Fitting an antibody to a mixed surface on a Listeria protein

How does an antibody hold on to a surface that is partly greasy and partly charged? At this site, aromatic and other nonpolar side chains lie along beta strands, with lysine, amides and acids close by. A binder has to cover the nonpolar groups while giving the polar ones partners to replace the water they lose. The target is a Listeria protein annotated as a two component regulator three Y domain-containing protein, and our sequence may be just one domain of it.

Here is the target: MKKRTKKKVEKLTELIQSVEVSLKGDFLQTKCQLSIRESKSNYSFAYYVYKTGKTEAIAKSTYTDQDTHKVKLTEGGEYRVKVFVMQNDNQEVKTRTSLPIRKTQIVDI

And here is the starting antibody Fv: VH: QVQLVQSGAEVKKPGSSVKVSCKASGGNFSSAFIHWVRQAPGQGLEWIGRIITNNGTTNYNQKFKGRATITADKSTSTAYMELSSLRSEDTAVYYCAREEFMPDEYVEYWGQGTLVTVSS VL: QIQLTQSPSSLSASVGDRVTITCSASSSIRYVYWYQQKPGKAPKAWIYYTSNLQSGVPSRFSGSGSGTDYTLTISSLQPEDFATYYCQQFYTVPPTFGGGTKVEIK

Predicted starting complex, target first:
């Protein structure tokens, strides 16, 4: 009991190896990479997109089996994506936020 | 909004099997957590098991392992629970329940229940 | 597996009374969920993650607790609140429910 509980609490802190974001046109794409020791089938993924300067997420997803996410951005600015990874068995959640990415708006002719 | 509609009441003999359906409308069935819970007359709630529709993973209460089978069909947005080797103590209302998770919000929908009566 | 003990198993109260229902877990858990059930009806999700009210649940309901001890409180009981209330944990498999607390008119 104690050893199992202690191992649970000590947590291998690298469940989420990386959260990588990129732009393709107006679409912000996110890839969540789990530690190679983890099976993706045990987890669900949710994505909240934040724009610098706003308190609330501009886009929110439910949990799904997708370790990727795509959303169309309508404004220029700086964005980051917070990924929530939930273990399906017990609903424990770990999070990690991407580095910021800047979308430039080419407007005016 | 999400609605869960279950199949109708059934009367079964001991030793037989029953398969209860739970059809979902609305929401995203491909990302659903579907639970089955039963309630014997005058008794509390008892969890039978769960299916996670995104990958088909199931978990069962040990009490029902070997007798209960939970499945889902994404194309019809329908979950099923089959209970075999029925006994009189399996007489209960069987409920399906659907969880939808967001990191900062939790929503749960319940079917209307299906009465299964096991008698000789 | 984790057992949940609800107290009291039943109570009688008048409209306007303050009602407190407890849920004690056999070992530490992270959250409880509360359900309201009226006779002949499916349970309704009522409180999630210990203290968050489901949409449409009146603000007279509240939940609190941590570790092994959790409560549901109704600050001023209304006629529509007479029902059976269940707590649930899903910290470990199998998820388990408390035995229920029946709130009756007296």
């Amino acid at each position: 009991m104690k050893k199992r509980t202690k191992k649970k609490v000590e947590k291998l802190t690298e469940l989420i190896q990386s959260v990588e974001v990129s732009l393709k046109g107006d679409f912000l794409q996110t890839k969540c990479q789990l530690s190679i020791r983890e099976s993706k089938s045990n987890y669900s993924f949710a994505y909240y997109v934040y724009k610098t300067g706003k308190t609330e997420a501009i886009a929110k997803s439910t949990y799904t089996d997708q370790d990727t996410h795509k959303v169309k951005l309508t404004e220029g600015g700086e964005y980051r994506v917070k990924v929530f990874v939930m273990q399906n068995d017990n609903q424990e959640v770990k999070t990690r936020t991407s580095l910021p990415i800047r979308k430039t708006q080419i407007v005016d002719i | 909004q999400v609605q869960l509609v279950q199949s109708g009441a059934e009367v079964k003999k001991p030793g037989s099997s029953v398969k209860v359906s739970c059809k979902a409308s609305g929401g995203n069935f491909s990302s659903a957590f579907i639970h089955w819970v039963r309630q014997a007359p005058g008794q509390g709630l008892e969890w039978i098991g769960r299916i996670i529709t995104n990958n088909g993973t199931t978990n069962y209460n040990q009490k029902f392992k070997g007798r209960a089978t939970i499945t889902a069909d994404k194309s019809t947005s329908t979950a099923y629970m089959e209970l075999s080797s029925l006994r009189s103590e399996d007489t209960a209302v069987y409920y399906c329940a659907r969880e939808e998770f967001m990191p900062d919000e939790y929503v749960e929908y319940w079917g209307q229940g299906t009465l299964v009566t096991v008698s000789s | 597996q984790i057992q949940l003990t609800q107290s009291p198993s039943s109570l009688s109260a008048s409209v306007g009374d303050r009602v407190t229902i407890t849920c004690s877990a056999s070992s530490s858990i992270r959250y409880v969920y509360w359900y309201q059930q009226k006779p002949g009806k499916a349970p309704k999700a009522w409180i999630y993650y210990t203290s968050n009210l489901q949409s449409g649940v009146p603000s007279r309901f509240s939940g609190s607790g941590s570790g092994t001890d959790y409560t549901l409180t109704i600050s001023s009981l209304q006629p529509e609140d007479f029902a059976t209330y269940y707590c649930q944990q899903f910290y470990t498999v199998p998820p388990t429910f408390g035995g229920g607390t029946k709130v009756e008119i007296k």

All the structures and binding effects that follow come from computation rather than measurement. Antibody residues carry H: for the heavy chain or L: for the light chain, target residues have no prefix, and numbering runs sequentially along each chain. Each variant is built on the best design so far, which we call the reference, and is compared with it.

We begin with H:P103Y, in the third heavy-chain binding loop, CDR-H3. The proline nestles against A46, Y48, Y63 and F84. Following this substitution, the antibody is predicted to bind far more weakly. The model cannot place the variant reliably, so its contacts are unknown, but a tyrosine may simply be too large for the space among those rings.

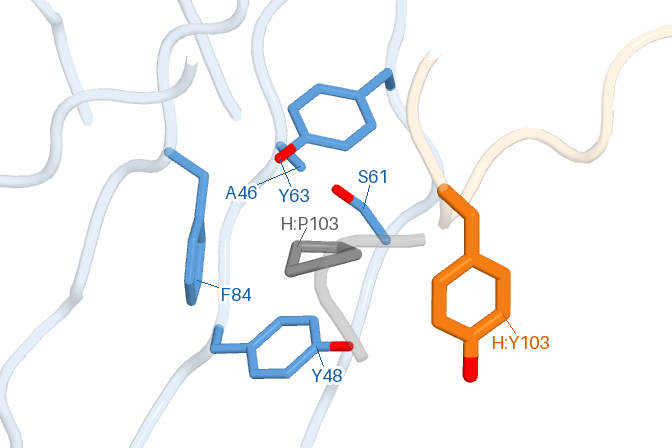
H:P103Y is overlaid on the reference pose beside A46, Y48, Y63 and F84, with the old side chain gray, the new one orange and target residues blue. In every panel, a dashed line is a polar contact in that particular model; the text goes by what most predictions agree on, which may be fewer bonds.

In CDR-H2, H:N54F replaces an asparagine that rests against D65. With this substitution present, the antibody's hold is expected to stay about the same. The phenylalanine reaches both T64 and D65, but H:S31 loses touch with T64, and H:F101 loses its backbone hydrogen bond to Y63. Gains and losses plausibly cancel, and we keep the asparagine.

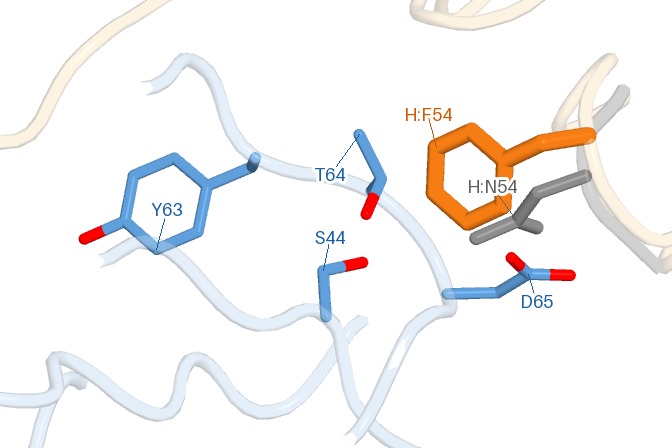
H:N54F is shown with S44, Y63, T64 and D65.

H:P103A puts a small side chain where proline meets A46, Y48, Y63 and F84. The computed verdict is much weaker binding than the reference, with no dependable placement. Excess bulk cannot explain this one. Taken with the tyrosine, it suggests that proline supplies a particular shape, a stiffened backbone, or both.

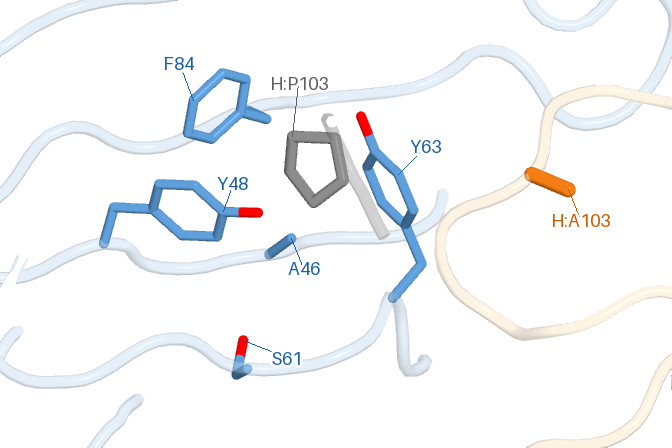
H:P103A is overlaid on the reference pose near A46, Y48, Y63 and F84.

Now consider H:E99P+H:M102F+L:F90L. In CDR-H3, the glutamate grazes Q91 and the methionine lies against K60 and T62, while the phenylalanine in CDR-L3 leans on Q91. As a result of these substitutions, predicted affinity drops sharply. No trustworthy complex emerges. The new proline could distort the loop, or either size change could spoil the fit, and we cannot separate them.

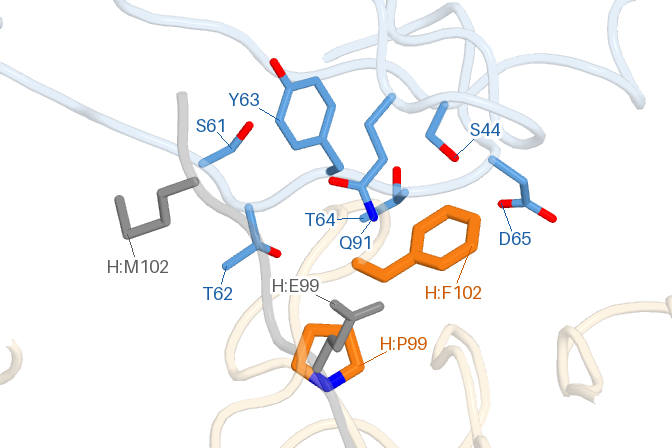
H:E99P and H:M102F are overlaid on the reference pose, with T62, Y63 and Q91 among the target residues.

H:F101L changes a CDR-H3 residue that presses against Y63, M86 and Q91 and shares a backbone-to-backbone hydrogen bond with Y63. This goes down as a predicted step back from the reference. The bound arrangement is uncertain, but leucine is also hydrophobic, so the loss may reflect the missing reach and flat face of the ring.

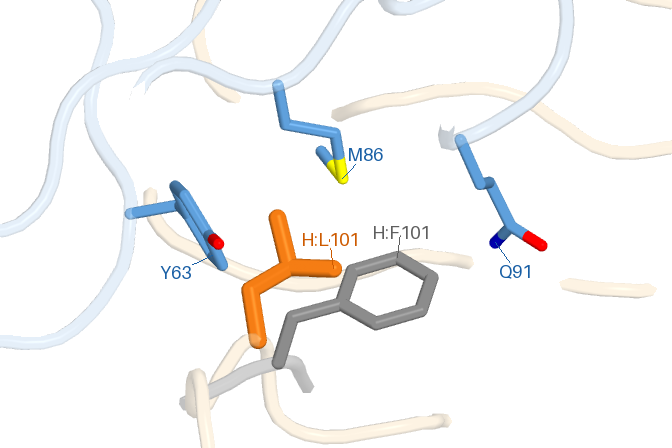
H:F101L is shown with Y63, M86 and Q91.

Next comes H:N55R+H:T57I+L:V93L. In CDR-H2, the asparagine hydrogen-bonds to the backbone of S41 and the threonine has no lasting contact. The valine, in CDR-L3, only brushes D89. This variant is predicted to bind better, and it becomes the reference.

The arginine and isoleucine both settle against S41, while the leucine still just brushes D89. There are apparent costs, since the arginine sits near the like charge of K40 and L:R30 loses its salt bridge to E92. Added packing around S41 may outweigh them, though no single substitution can take the credit.

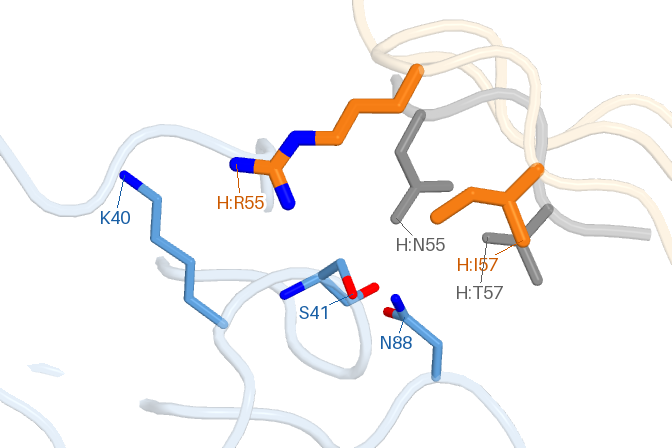
H:N55R and H:T57I are shown with K40, S41 and N88.

On this new background we revisit H:F101L, with the phenylalanine still touching Y63, M86 and Q91 and its backbone still bonded to Y63. Following the substitution, modelled binding is far weaker, and the variant finds no convincing position. The changes elsewhere do not seem to make the ring dispensable.

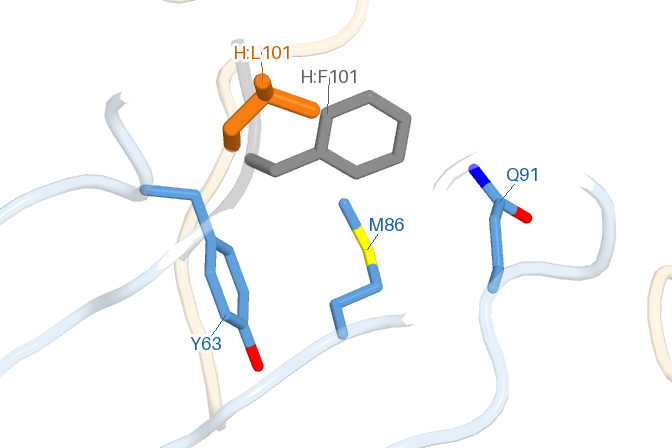
H:F101L is shown again beside Y63, M86 and Q91.

H:F33L+L:Y33F+L:Y91F alters three aromatic residues. H:F33 in CDR-H1 rests on N88, L:Y33 in CDR-L1 hydrogen-bonds to Q91, and L:Y91 in CDR-L3 skims D89, N90 and E92. With these substitutions present, the hold is expected to loosen greatly. We have no reliable structure to inspect. Phenylalanine lacks the hydroxyl that L:Y33 offers Q91, which is one possible cause, but the other changes could matter as much.

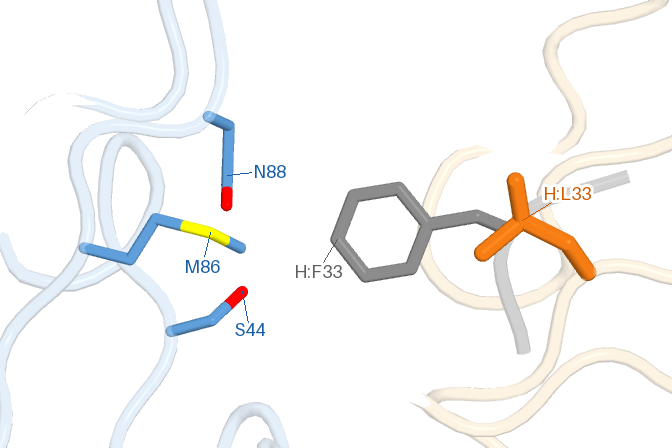
H:F33L is shown with S44, M86 and N88.

In H:P103E+L:R30N+L:Y91L, the proline starts out against A46, Y48, Y63 and F84, the CDR-L1 arginine against E92, and the tyrosine at the fringe of D89, N90 and E92. The prediction is a large loss of binding, without a credible placement. Putting a carboxylate among aromatic rings is probably costly, and losing proline fits the earlier setbacks here, although the light-chain changes may contribute.

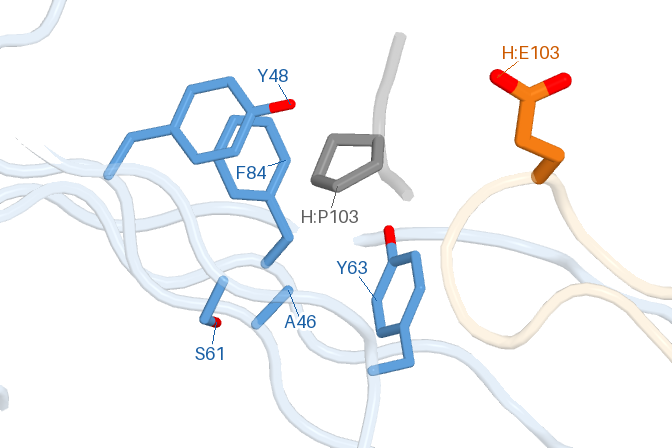
H:P103E is overlaid on the reference pose next to A46, Y48, Y63 and F84.

H:F33Y adds just a hydroxyl to the ring that rests on N88. As a result, computed affinity falls steeply. The model does not settle on a complex, so we can only infer that the hydroxyl is crowded or buried without a partner. Together with the variant carrying leucine here, this hints at a close fit for phenylalanine.

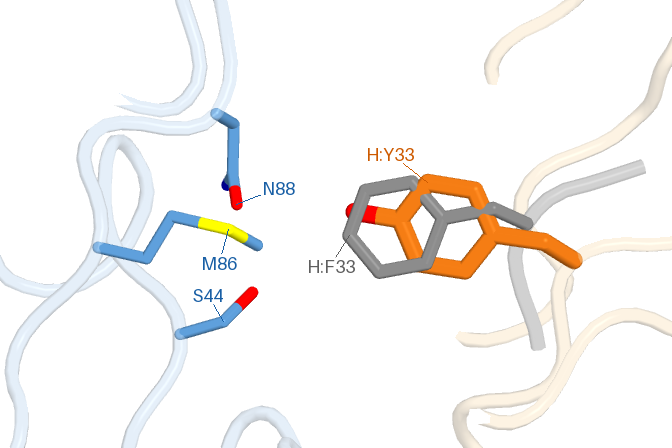
H:F33Y is shown with S44, M86 and N88.

Now take H:F101L+H:M102D+L:R30N. The phenylalanine contacts Y63, M86 and Q91, the methionine K60 and T62, and the arginine E92. The combination counts as a predicted regression from the reference.

Leucine keeps the backbone bond and the contacts with Y63 and M86, but no longer reaches Q91. Aspartate leaves K60 and T62 and only grazes Y48 and Y63. New hydrogen bonds join L:N30 to E92, H:E99 to Q91 and the backbone of H:D104 to Y48, yet they apparently fail to repay the lost packing.

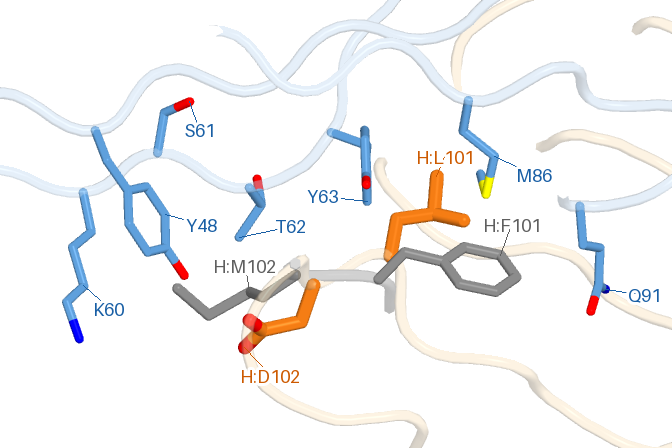
H:F101L and H:M102D are shown with Y48, K60, T62, Y63, M86 and Q91.

L:Y31R replaces a CDR-L1 tyrosine that has no persistent contact with the target. This variant is expected to bind better, and we carry it forward as the reference. The arginine forms a salt bridge with E92 and a hydrogen bond to the backbone of N90. Alongside it, L:R30 regains its salt bridge to E92, and L:Y91 closes against the same glutamate. A long, positive side chain likely suits this spot because it can reach both an acid and a backbone carbonyl.

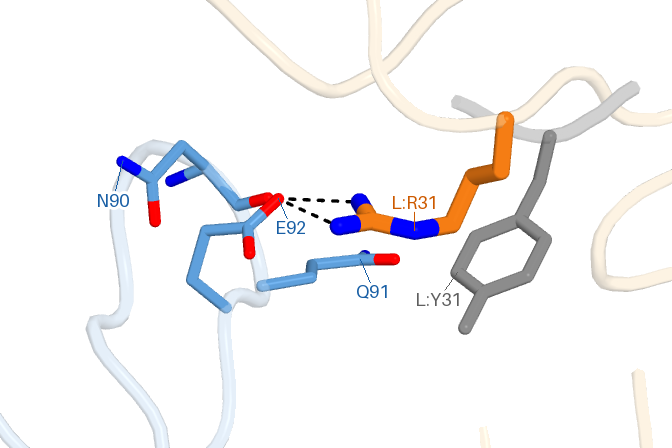
L:Y31R is shown with N90, Q91 and E92.

H:E99Q turns the CDR-H3 glutamate that grazes Q91 into a neutral amide of similar size. Following this substitution, the antibody is predicted to bind more strongly, giving us a new reference. The glutamine still only grazes Q91. H:F33 picks up contact with N88, while H:N54 loses a hydrogen bond to D65, H:M102 leaves K60 and L:Y91 leaves N90. These contacts do not explain the gain. Perhaps an amide is cheaper to take out of water than a charge.

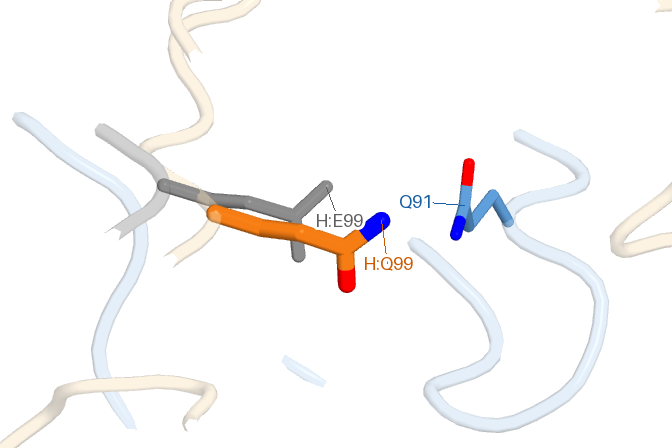
H:E99Q is shown beside Q91.

H:M102L swaps the methionine, now resting on T62, for a branched hydrophobic residue. With leucine present, the hold is expected to loosen. It touches T62 too, so the contacts offer no clear reason. Methionine's length and flexibility may fit better, which would agree with the combinations that put phenylalanine or aspartate here.

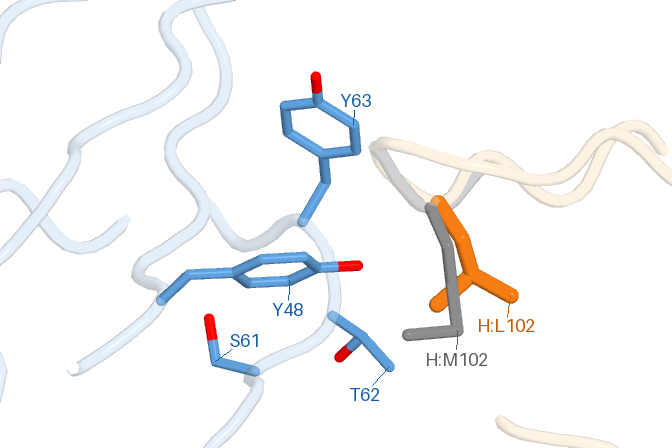
H:M102L is shown with Y48, S61, T62 and Y63.

H:D104E lengthens the CDR-H3 aspartate that hydrogen-bonds to Y48 and forms a salt bridge with K60. The computed verdict is weaker binding than the reference. The glutamate keeps no stable contact, although the backbone of H:P103 gains a hydrogen bond to Y48. Since the charge is unchanged, the extra methylene probably carries the carboxylate out of position.

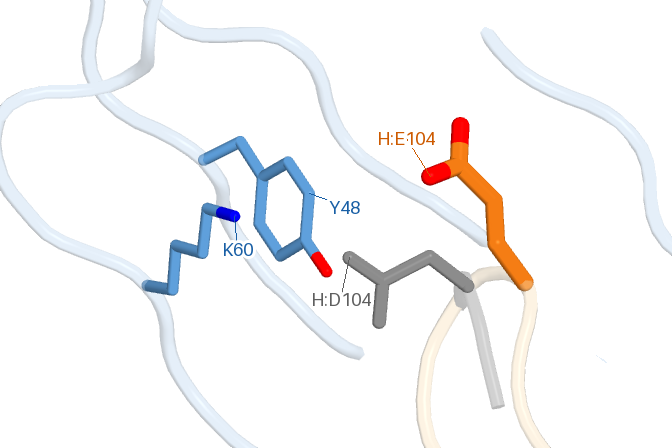
H:D104E is shown with Y48 and K60.

The best design overall therefore carries H:N55R+H:T57I+H:E99Q+L:Y31R+L:V93L. It is predicted to bind far better than the starting antibody, with moderate confidence in the modelled interface.

Its sequence is: VH: QVQLVQSGAEVKKPGSSVKVSCKASGGNFSSAFIHWVRQAPGQGLEWIGRIITNRGITNYNQKFKGRATITADKSTSTAYMELSSLRSEDTAVYYCARQEFMPDEYVEYWGQGTLVTVSS VL: QIQLTQSPSSLSASVGDRVTITCSASSSIRRVYWYQQKPGKAPKAWIYYTSNLQSGVPSRFSGSGSGTDYTLTISSLQPEDFATYYCQQFYTLPPTFGGGTKVEIK

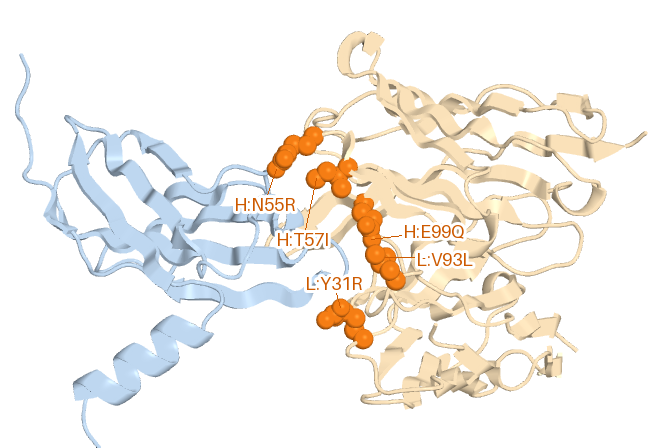
The whole final complex is shown with the target pale blue, the antibody pale orange and the side chains that differ from the start as orange spheres.

So what does this target want? At the centre, the predictions favor proline at H:103 against A46, Y48, Y63 and F84, and phenylalanine at H:101 across Y63, M86 and Q91. They prefer flexible methionine at H:102 on T62, short aspartate at H:104 for Y48 and K60, and phenylalanine at H:33 over M86 and N88.

Along the polar stretch from N88 to E92, they favor arginine at L:31 and neutral glutamine at H:99. The model also retains H:R50 paired with D89, L:R30 paired with E92 and L:Y33 bonded to Q91, though none is tested alone. H:R55, H:I57 and L:L93 are supported only as a group. The predictions argue against replacing the proline, trading packing for extra hydrogen bonds, or assuming that a similar side chain will do, since one added hydroxyl at H:33 or one added methylene at H:104 is enough to weaken computed binding.